The target is a PilZ domain-containing protein from Nitrospirota.

Target sequence, possibly a single domain: MEKRKSRRIPVRLEAFILTGEKTYMGSIENVSEDGFEYLVESPIMVPEDFHYEKTVEIYFQIPSGEAVHMYCTVKWLSKRSSVDEPLTIGVKIAVPSPKFSGLIQTLDIVSVN

Starting nanobody (VHH), numbered sequentially along the chain: QVQLQESGGGLVQPGGSLRLSCAASGDIRSFSMMGWYRQSPGKQRELVATIFSNGSTYHVYSVKGRFTISRENAKNAWYLQMNSLKPEDTGVYYCHATISPDEDSWGQGTQVTVSS

Modelled complex:
């Protein structure tokens, strides 16, 4: 039986995703120990930049002020009727950084009221 | 270990300009992210601006239009041009680089003071 659906904690963190030579701006909308959902807010100039199993880099600043950089793999994309609709992606983090894991622990404590 | 050294800080009147420089001991073309952070007394260090390996830049809202980050790959350096300085820009400015996900480096910091 599959038991590994990490709990998703709602957040809103500005973050950058690099897909090779393109940089996109957007926000992390929720996080878990090994993944997050990301809303792409900047225009998608190369539609092929986002596809299942694409390796991307994520950059953001956590509330403590520390910078986080991680490699991620795209695991799903939201359906869009047109290129003008926002794209949401779900990603799996290759190796969670200690800074990211610490953020999750902090958010978990606060959200468990 | 990549070493970073800031220069160009100082005392300036409101409305003035300063240019900060960060010199790196490594080849900055191999760095993933190069940036500037600042820390005001009693506050956490905060991002000011960043330039990515692909040349794209980001500036936080409070400095957008006044500060410009740039880099010079041949000199292994990046810069922060700060114009229209305000007293709230006062703080210690640090350059920072991410070389890989588990490898990053900070400079020692340079003081910027904006006061009349």
């Amino acid at each position: 039986m599959e038991k590994r659906k990490s709990r998703r904690i709602p957040v809103r963190l500005e973050a950058f995703i690099l897909t090779g030579e393109k940089t996109y701006m957007g926000s992390i909308e929720n996080v878990s120990e090994d993944g997050f959902e990301y809303l792409v807010e900047s225009p998608i100039m190369v539609p092929e930049d986002f596809h299942y199993e694409k390796t991307v880099e994520i950059y953001f600043q956590i509330p403590s002020g520390e910078a986080v950089h991680m490699y991620c793999t795209v695991k799903w994309l939201s359906k869009r009727s047109s290129v003008d609709e926002p794209l949401t992606i779900g990603v799996k983090i290759a190796v969670p950084s200690p800074k990211f894991s610490g953020l999750i622990q902090t958010l978990d404590i606060v959200s468990v009221n | 270990q990549v070493q970073l050294q800031e220069s160009g800080g100082g005392l300036v009147q409101p409305g003035g300009s300063l240019r900060l420089s960060c010199a790196a001991s490594g080849d900055i073309r191999s760095f993933s992210m190069m940036g500037w952070y600042r820390q005001s007394p009693g506050k956490q260090r905060e991002l000011v601006a960043t330039i990515f390996s692909n040349g794209s830049t980001y500036h936080v809202y409070s400095v957008k239009g006044r500060f410009t980050i740039s880099r010079e790959n041949a000199k292994n350096a990046w810069y922060l041009q700060m114009n229209s300085l305000k007293p709230e820009d006062t703080g210690v400015y640090y350059c920072h680089a991410t070389i890989s996900p588990d490898e990053d480096s900070w400079g020692q910091g340079t003081q910027v003071t904006v006061s009349s």

Every structure and binding effect described here is a computed prediction, not a measurement.

The first variant makes the substitution Asp104→Trp in the nanobody's CDR3. The starting design cannot be placed reliably on the target, so the aspartate has no known partner. The predicted effect is negative. Exchanging a small acid for a large aromatic leaves the placement uncertain, and there are no dependable contacts to explain the decline. The starting design remains the incumbent, the best design so far.

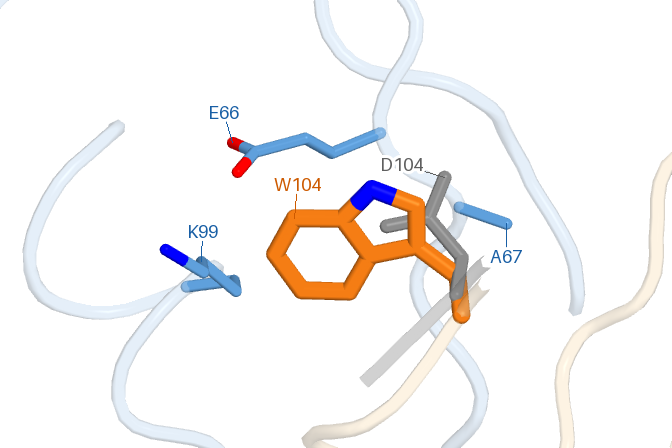
Asp104→Trp near target Glu66, Ala67 and Lys99, with the old binder laid onto the new pose; old side chains are gray, new ones orange and target residues blue. These views use one predicted model apiece and draw its polar contacts as dashes; the text goes by what most predictions agree on, which may be fewer bonds.

Ser56→Asp and Tyr58→His come together in CDR2, where neither original residue has assignable contacts. The modelled interface improves, and this variant becomes the incumbent. The nanobody now adopts a credible pose: Asp56 lies against target Thr23 and hydrogen-bonds to both its side chain and its backbone, while His58 rests on target Phe16 and Met25. A carboxylate is a good acceptor for the hydroxyl and amide groups of an exposed strand, which may help anchor the loop, although the two contributions cannot be separated.

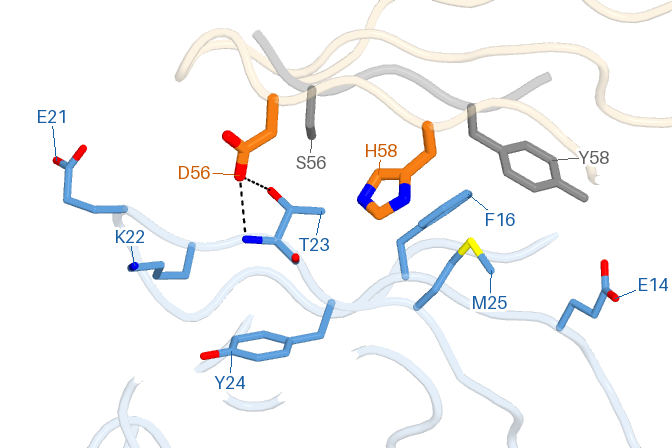
Ser56→Asp and Tyr58→His with target Phe16, Thr23, Met25 and their neighbors.

Asn54→Ser in CDR2 is paired with Ser100→Asp in CDR3. The asparagine hydrogen-bonds to the backbone of target Glu21, and the serine only grazes target His69. This variant is a much poorer predicted binder, and its placement is no longer trustworthy. Serine may be too short to reach the Glu21 backbone, or the added charge may be unwelcome near His69.

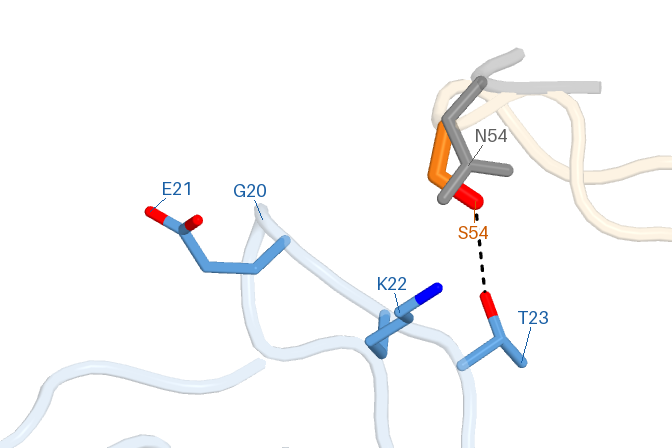
Asn54→Ser beside target Gly20, Glu21, Lys22 and Thr23.

Asp56→Arg and His58→Ile replace the CDR2 residues that hold target Thr23 and cover target Phe16 and Met25, respectively. The modelled interface deteriorates sharply, leaving no reliable pose. Arginine reverses the charge and cannot accept hydrogen bonds through its side chain as aspartate does, while isoleucine replaces a flat, polar ring with a branched hydrocarbon. Either could unsettle the loop.

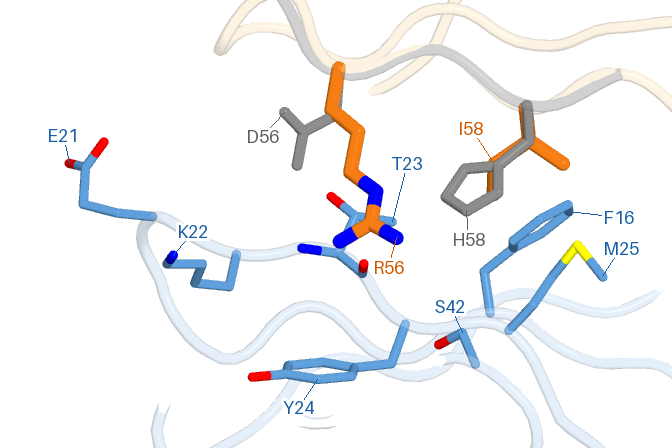
Asp56→Arg and His58→Ile near target Phe16, Thr23 and Met25, with the variant laid onto the earlier design's pose.

His58→Thr again removes the ring from target Phe16 and Met25, this time alongside Ser100→Glu at the fringe of target His69. The variant underperforms badly in silico and cannot be positioned with confidence. It shares a β-branched residue at 58 with one earlier variant and an acid at 100 with another, so both features are suspect, though neither has been isolated.

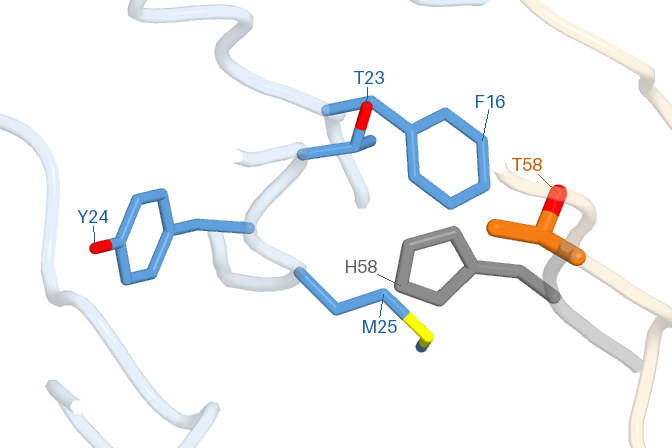
His58→Thr with target Phe16, Thr23, Tyr24 and Met25.

In CDR1, Met33→Tyr alters a side chain that lies against target Tyr59. The predicted effect is negative, and the binding mode becomes uncertain. Methionine is slender and can bend around an aromatic neighbor, whereas a broad, rigid ring probably has more trouble fitting this space.

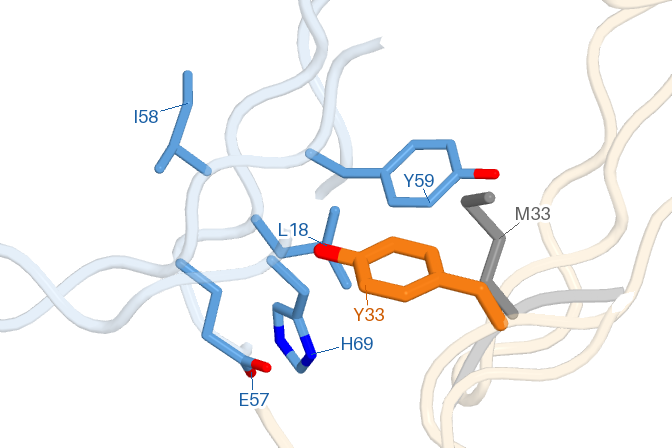
Met33→Tyr among target Leu18, Glu57, Ile58, Tyr59 and His69.

The next variant combines Ser32→Asp, at a CDR1 position that brushes target His69, with Asn54→Leu, at the hydrogen bond to the target's Glu21 backbone. The result is a far poorer predicted binder with no dependable placement. Leucine resembles asparagine in size, but its side chain cannot hydrogen-bond. The new aspartate may also be repelled by nearby target Glu57.

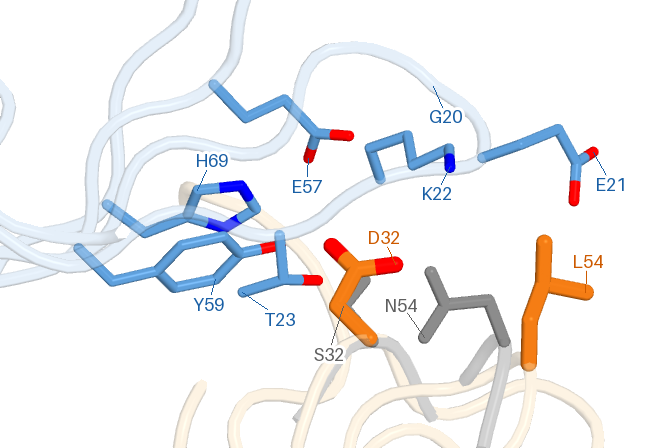
Ser32→Asp and Asn54→Leu near target Glu21, Glu57 and His69, with the variant laid onto the earlier design's pose.

Ser100→Gly and Pro101→Gly change adjacent CDR3 residues. The serine makes only glancing contact with target His69, but the proline sits against both His69 and Tyr71. In silico, the variant underperforms by a wide margin, and no convincing pose remains. Proline offers aromatic rings a nonpolar surface and also restrains the backbone, so two glycines probably cost both contact and loop definition.

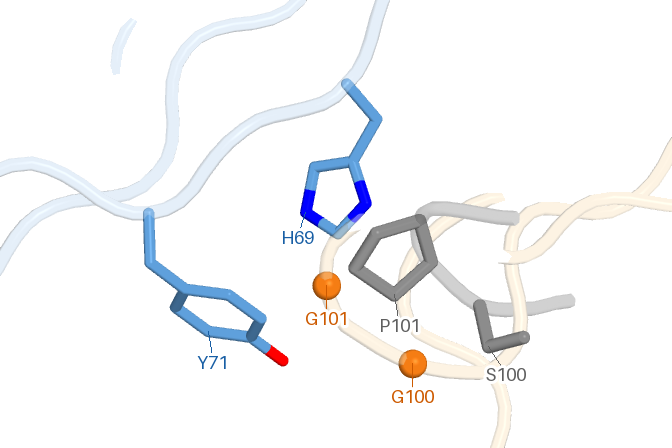
Ser100→Gly and Pro101→Gly opposite target His69 and Tyr71.

Asp104→Trp returns, now in an incumbent whose aspartate forms a salt bridge with Lys99, on a helix of the target. The predicted effect is strongly negative, and the nanobody loses its well-defined position. Because this is a lone substitution, it points to position 104 itself: a neutral indole cannot replace the charge pairing, and its bulk may add to the cost.

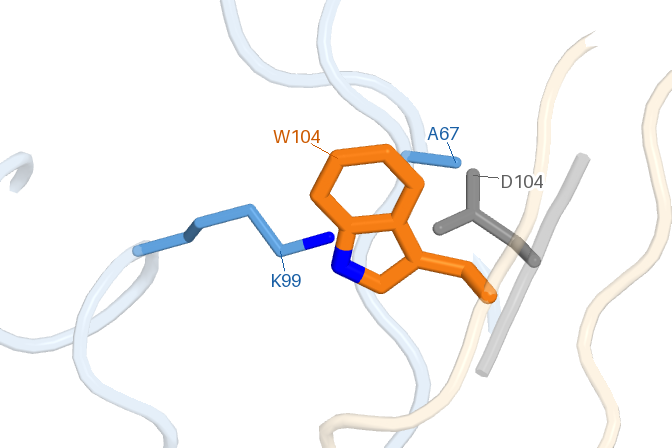
Asp104→Trp with target Ala67 and Lys99.

Thr98→Ser removes one methyl group from a CDR3 residue that touches target Tyr59 and His69. This variant outperforms the incumbent in silico and takes its place. Ser98 gives up Tyr59 but stays against His69 and now hydrogen-bonds to it. Elsewhere, nanobody Met33 reaches His69 and Pro101 reaches target Met70. Losing the branch plausibly frees the hydroxyl to orient toward the imidazole and lets the neighboring residues settle closer.

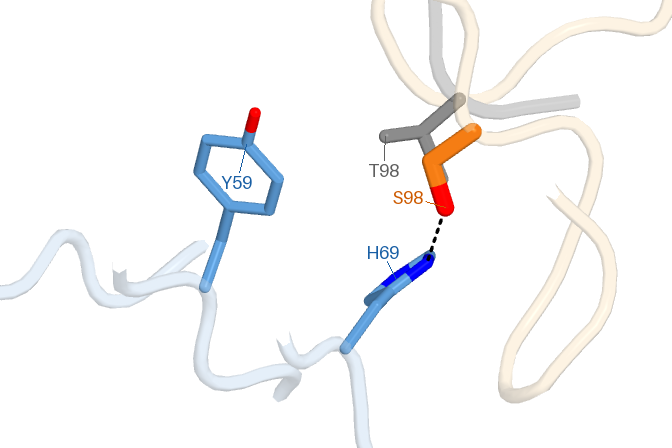
Thr98→Ser beside target Tyr59 and His69.

Pro101→Ile changes the CDR3 residue that now spans target His69, Met70 and Tyr71. The modelled interface deteriorates. Isoleucine touches the same residues, and nanobody Asp56 even gains a salt bridge to target Lys22, so the contacts do not explain the result. As with glycine, the missing property may be proline's restraint of the backbone.

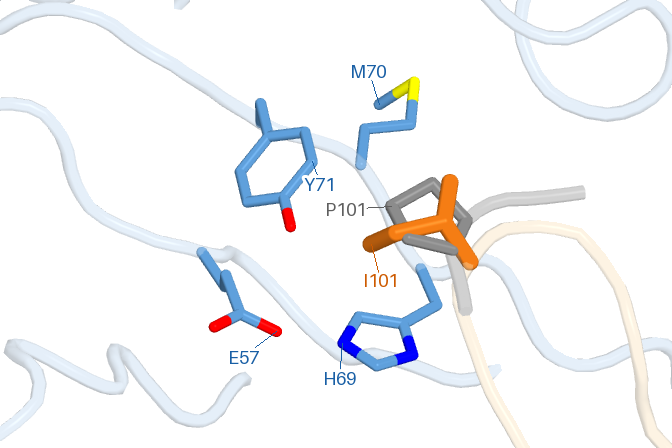
Pro101→Ile with target Glu57, His69, Met70 and Tyr71.

Phe52→Met and Asn54→Tyr both fall in CDR2. The phenylalanine covers target Phe16, Leu18 and Thr23, and the asparagine bonds to the Glu21 backbone. The predicted effect is markedly negative. Met52 keeps Phe16 and Thr23 but loses Leu18, while Tyr54 bonds to the backbone of Gly20 instead and lies against Gly20 and Lys22. Nanobody Thr50 also gains contact with target Phe16, and Asp102 forms a backbone-to-backbone hydrogen bond with target His69. These additions apparently cannot make up for losing the ring at 52, the compact amide at 54, or both.

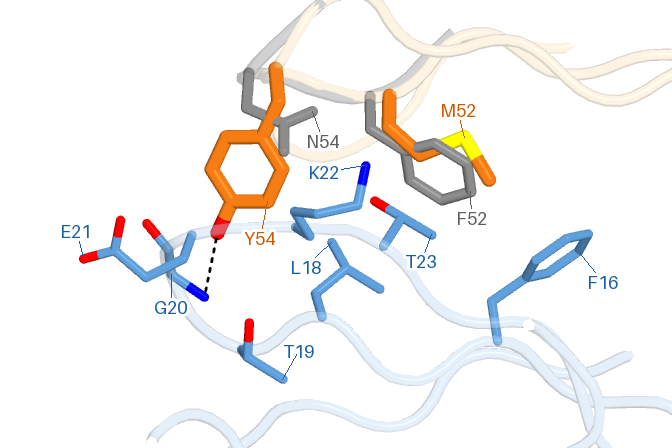
Phe52→Met and Asn54→Tyr along the target segment from Phe16 to Thr23.

Asp104→Trp is next made in the incumbent that carries Ser98, where the aspartate still pairs with target Lys99. Once again the variant is a much poorer predicted binder. This time the pose can be interpreted, and the indole lies against Lys99. Nonpolar contact with the lysine appears to be a weak replacement for pairing with its charge.

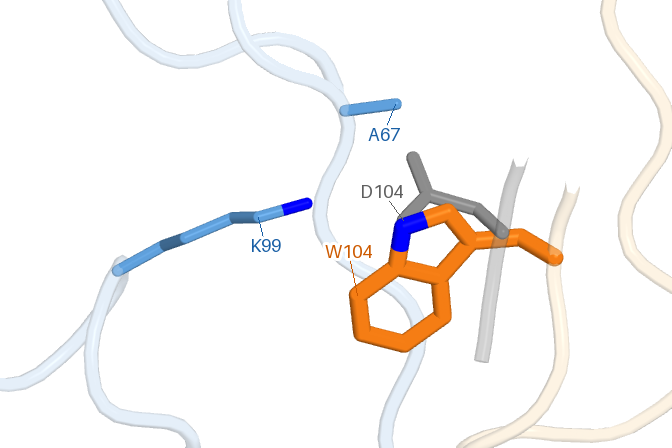
Asp104→Trp in the Ser98 background, with target Ala67 and Lys99.

Ser100→Tyr enlarges the residue that skims target His69, while Asp104→Asn neutralizes the partner of target Lys99. The modelled interface deteriorates considerably. Tyr100 lies on His69 and Tyr71, and Asn104 turns to target Ala67, touching it and bonding to its backbone. Nanobody Ser32 gains contact with Tyr59 and His69, including a hydrogen bond to the latter. However, Met33 leaves His69, and both Tyr37 and His96 of the nanobody let go of Tyr59. The missing salt bridge fits the tryptophan results, but rearrangement around the new tyrosine could matter too.

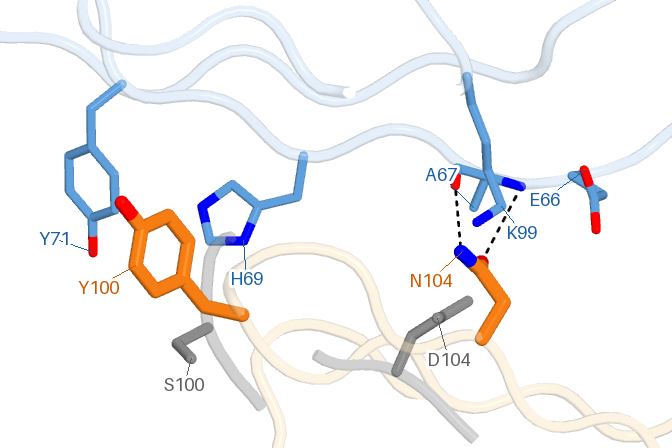
Ser100→Tyr and Asp104→Asn with target Ala67, His69, Tyr71 and Lys99.

Ser32→Gly removes a side chain in light contact with target Glu57 and His69, and Phe52→Tyr adds a hydroxyl to the ring over target Phe16, Leu18 and Thr23. The variant underperforms in silico. Gly32 hydrogen-bonds through its backbone to target Tyr59, and Tyr52 exchanges Leu18 for Tyr59, with nanobody Asn54 picking up Leu18. Meanwhile Met33 loses target His69, His58 loses target Met25, and Tyr37 loses its hydrogen bond to Tyr59. With gains and losses so mixed, no single cause stands out.

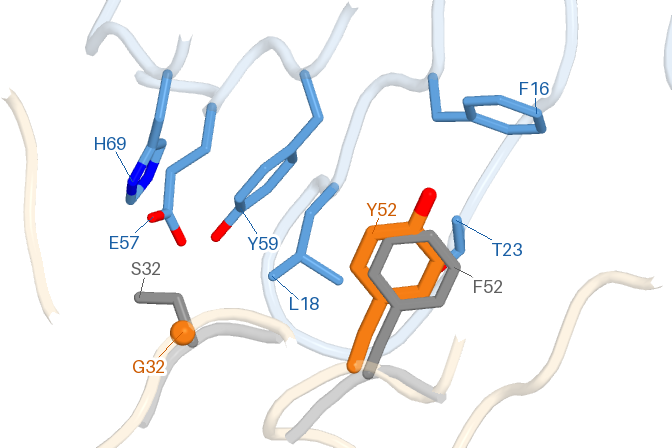
Ser32→Gly and Phe52→Tyr with target Phe16, Leu18, Thr23, Glu57, Tyr59 and His69.

Met33→Arg and His58→Asn are introduced together. The methionine touches target Leu18, Tyr59 and His69, and the histidine touches target Phe16 and Met25. This variant is a better predicted binder and becomes the incumbent. Arg33 retains only Tyr59, and Asn58 only Phe16. Nanobody Ser32 and Phe52 now meet Tyr59 and Thr50 meets Phe16, whereas Phe52 leaves Leu18, Tyr37 loses its hydrogen bond to Tyr59, and His96 parts from that ring. The contacts alone do not account for the gain, and neither substitution can take sole credit. Plausibly, arginine keeps methionine's flexible reach while offering a cation to the aromatic ring, and asparagine preserves the planar, polar character of histidine.

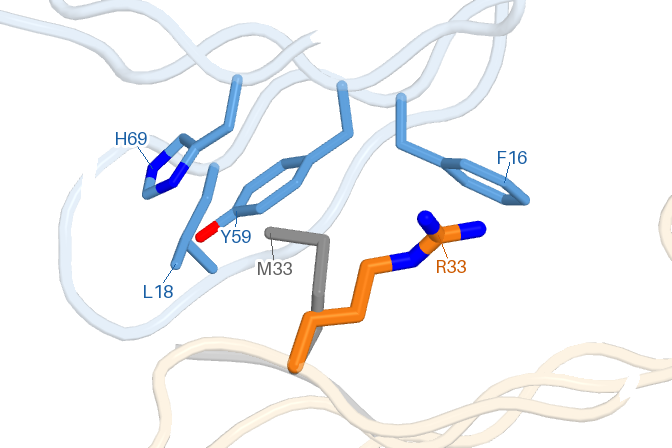
Met33→Arg with target Phe16, Leu18, Tyr59 and His69.

Phe52→Leu and Asp56→Asn are chemically modest changes to CDR2. The ring contacts target Phe16, Thr23 and Tyr59, and the aspartate sits against Thr23 and hydrogen-bonds to it. The predicted effect is heavily negative, with no secure pose remaining. Leucine may be too small to span the two target aromatics, and a neutral amide is generally a weaker acceptor than a carboxylate. Either loss could be responsible.

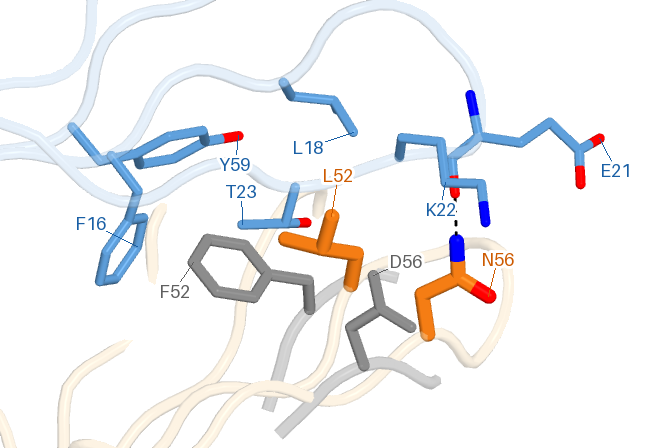
Phe52→Leu and Asp56→Asn with target Phe16, Thr23, Tyr59 and their neighbors.

Ser100→Thr adds a methyl group to the CDR3 residue at the edge of target His69. The modelled interface deteriorates. Threonine makes the same marginal contact, so the cause is not evident at the interface. Serine may simply suit the conformation of the loop better than the alternatives tried.

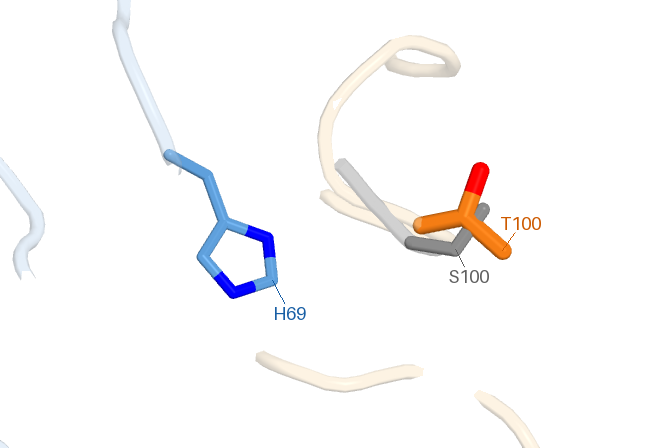
Ser100→Thr next to target His69.

Ser32→Asn lengthens a CDR1 residue now resting on target Tyr59, and Asp104→Leu replaces the acid paired with target Lys99. The variant is a far poorer predicted binder, and its position on the target is unresolved. Loss of the salt bridge is a likely contributor, given the other results at 104, though asparagine may also fit poorly beside Tyr59.

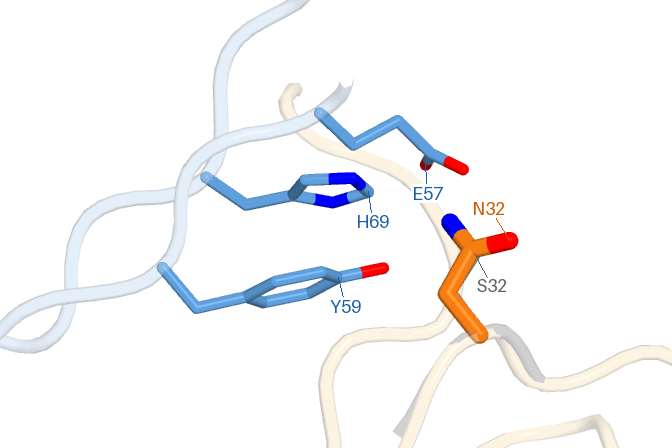
Ser32→Asn near target Glu57, Tyr59 and His69, with the variant laid onto the earlier design's pose.

The best design overall carries Met33→Arg, Ser56→Asp, Tyr58→Asn (by way of histidine) and Thr98→Ser. It greatly outperforms the starting nanobody in silico, although confidence in its modelled interface is only moderate.

Final sequence: QVQLQESGGGLVQPGGSLRLSCAASGDIRSFSRMGWYRQSPGKQRELVATIFSNGDTNHVYSVKGRFTISRENAKNAWYLQMNSLKPEDTGVYYCHASISPDEDSWGQGTQVTVSS

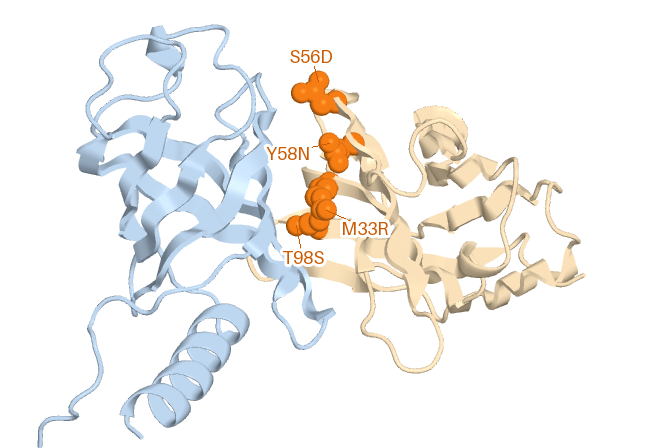
The whole final complex, with the target in pale blue, the binder in pale orange and the side chains that differ from the start as orange spheres.

The predictions favor a binder that covers the target's aromatic strand surface and secures it with polar contacts on either side. Target Phe16 is met by nanobody Leu47, Thr50, Phe52 and Asn58, and target Tyr59 by Ser32, Arg33 and Phe52. The preferred residues are phenylalanine at 52, a small serine at 32, a long, flexible side chain at 33 and a compact, planar, polar one at 58. Beside this patch, Asn54 and Asp56 supply hydrogen bonds to the target's Glu21 backbone and Thr23. Framework residues extend the interface, with Tyr37 and Arg45 at target Gln61 and Gln44 at Pro63, but these were never varied.

In CDR3, where His96 rests on target Ala67, the predictions favor an unbranched hydroxyl at 98 to bond with target His69, serine at 100, proline at 101 against His69 and Tyr71, and an acid at 104 to pair with Lys99. Single substitutions argue most directly against tryptophan at 104, tyrosine at 33, isoleucine at 101 and threonine at 98 or 100. Paired substitutions argue, less certainly, against replacing Ser32, Phe52, Asn54 or Asp56, against β-branching at 58 and against an acid at 100. On this surface, extra bulk and new contacts are not expected to compensate for losing a well-placed charge, hydrogen bond or backbone restraint.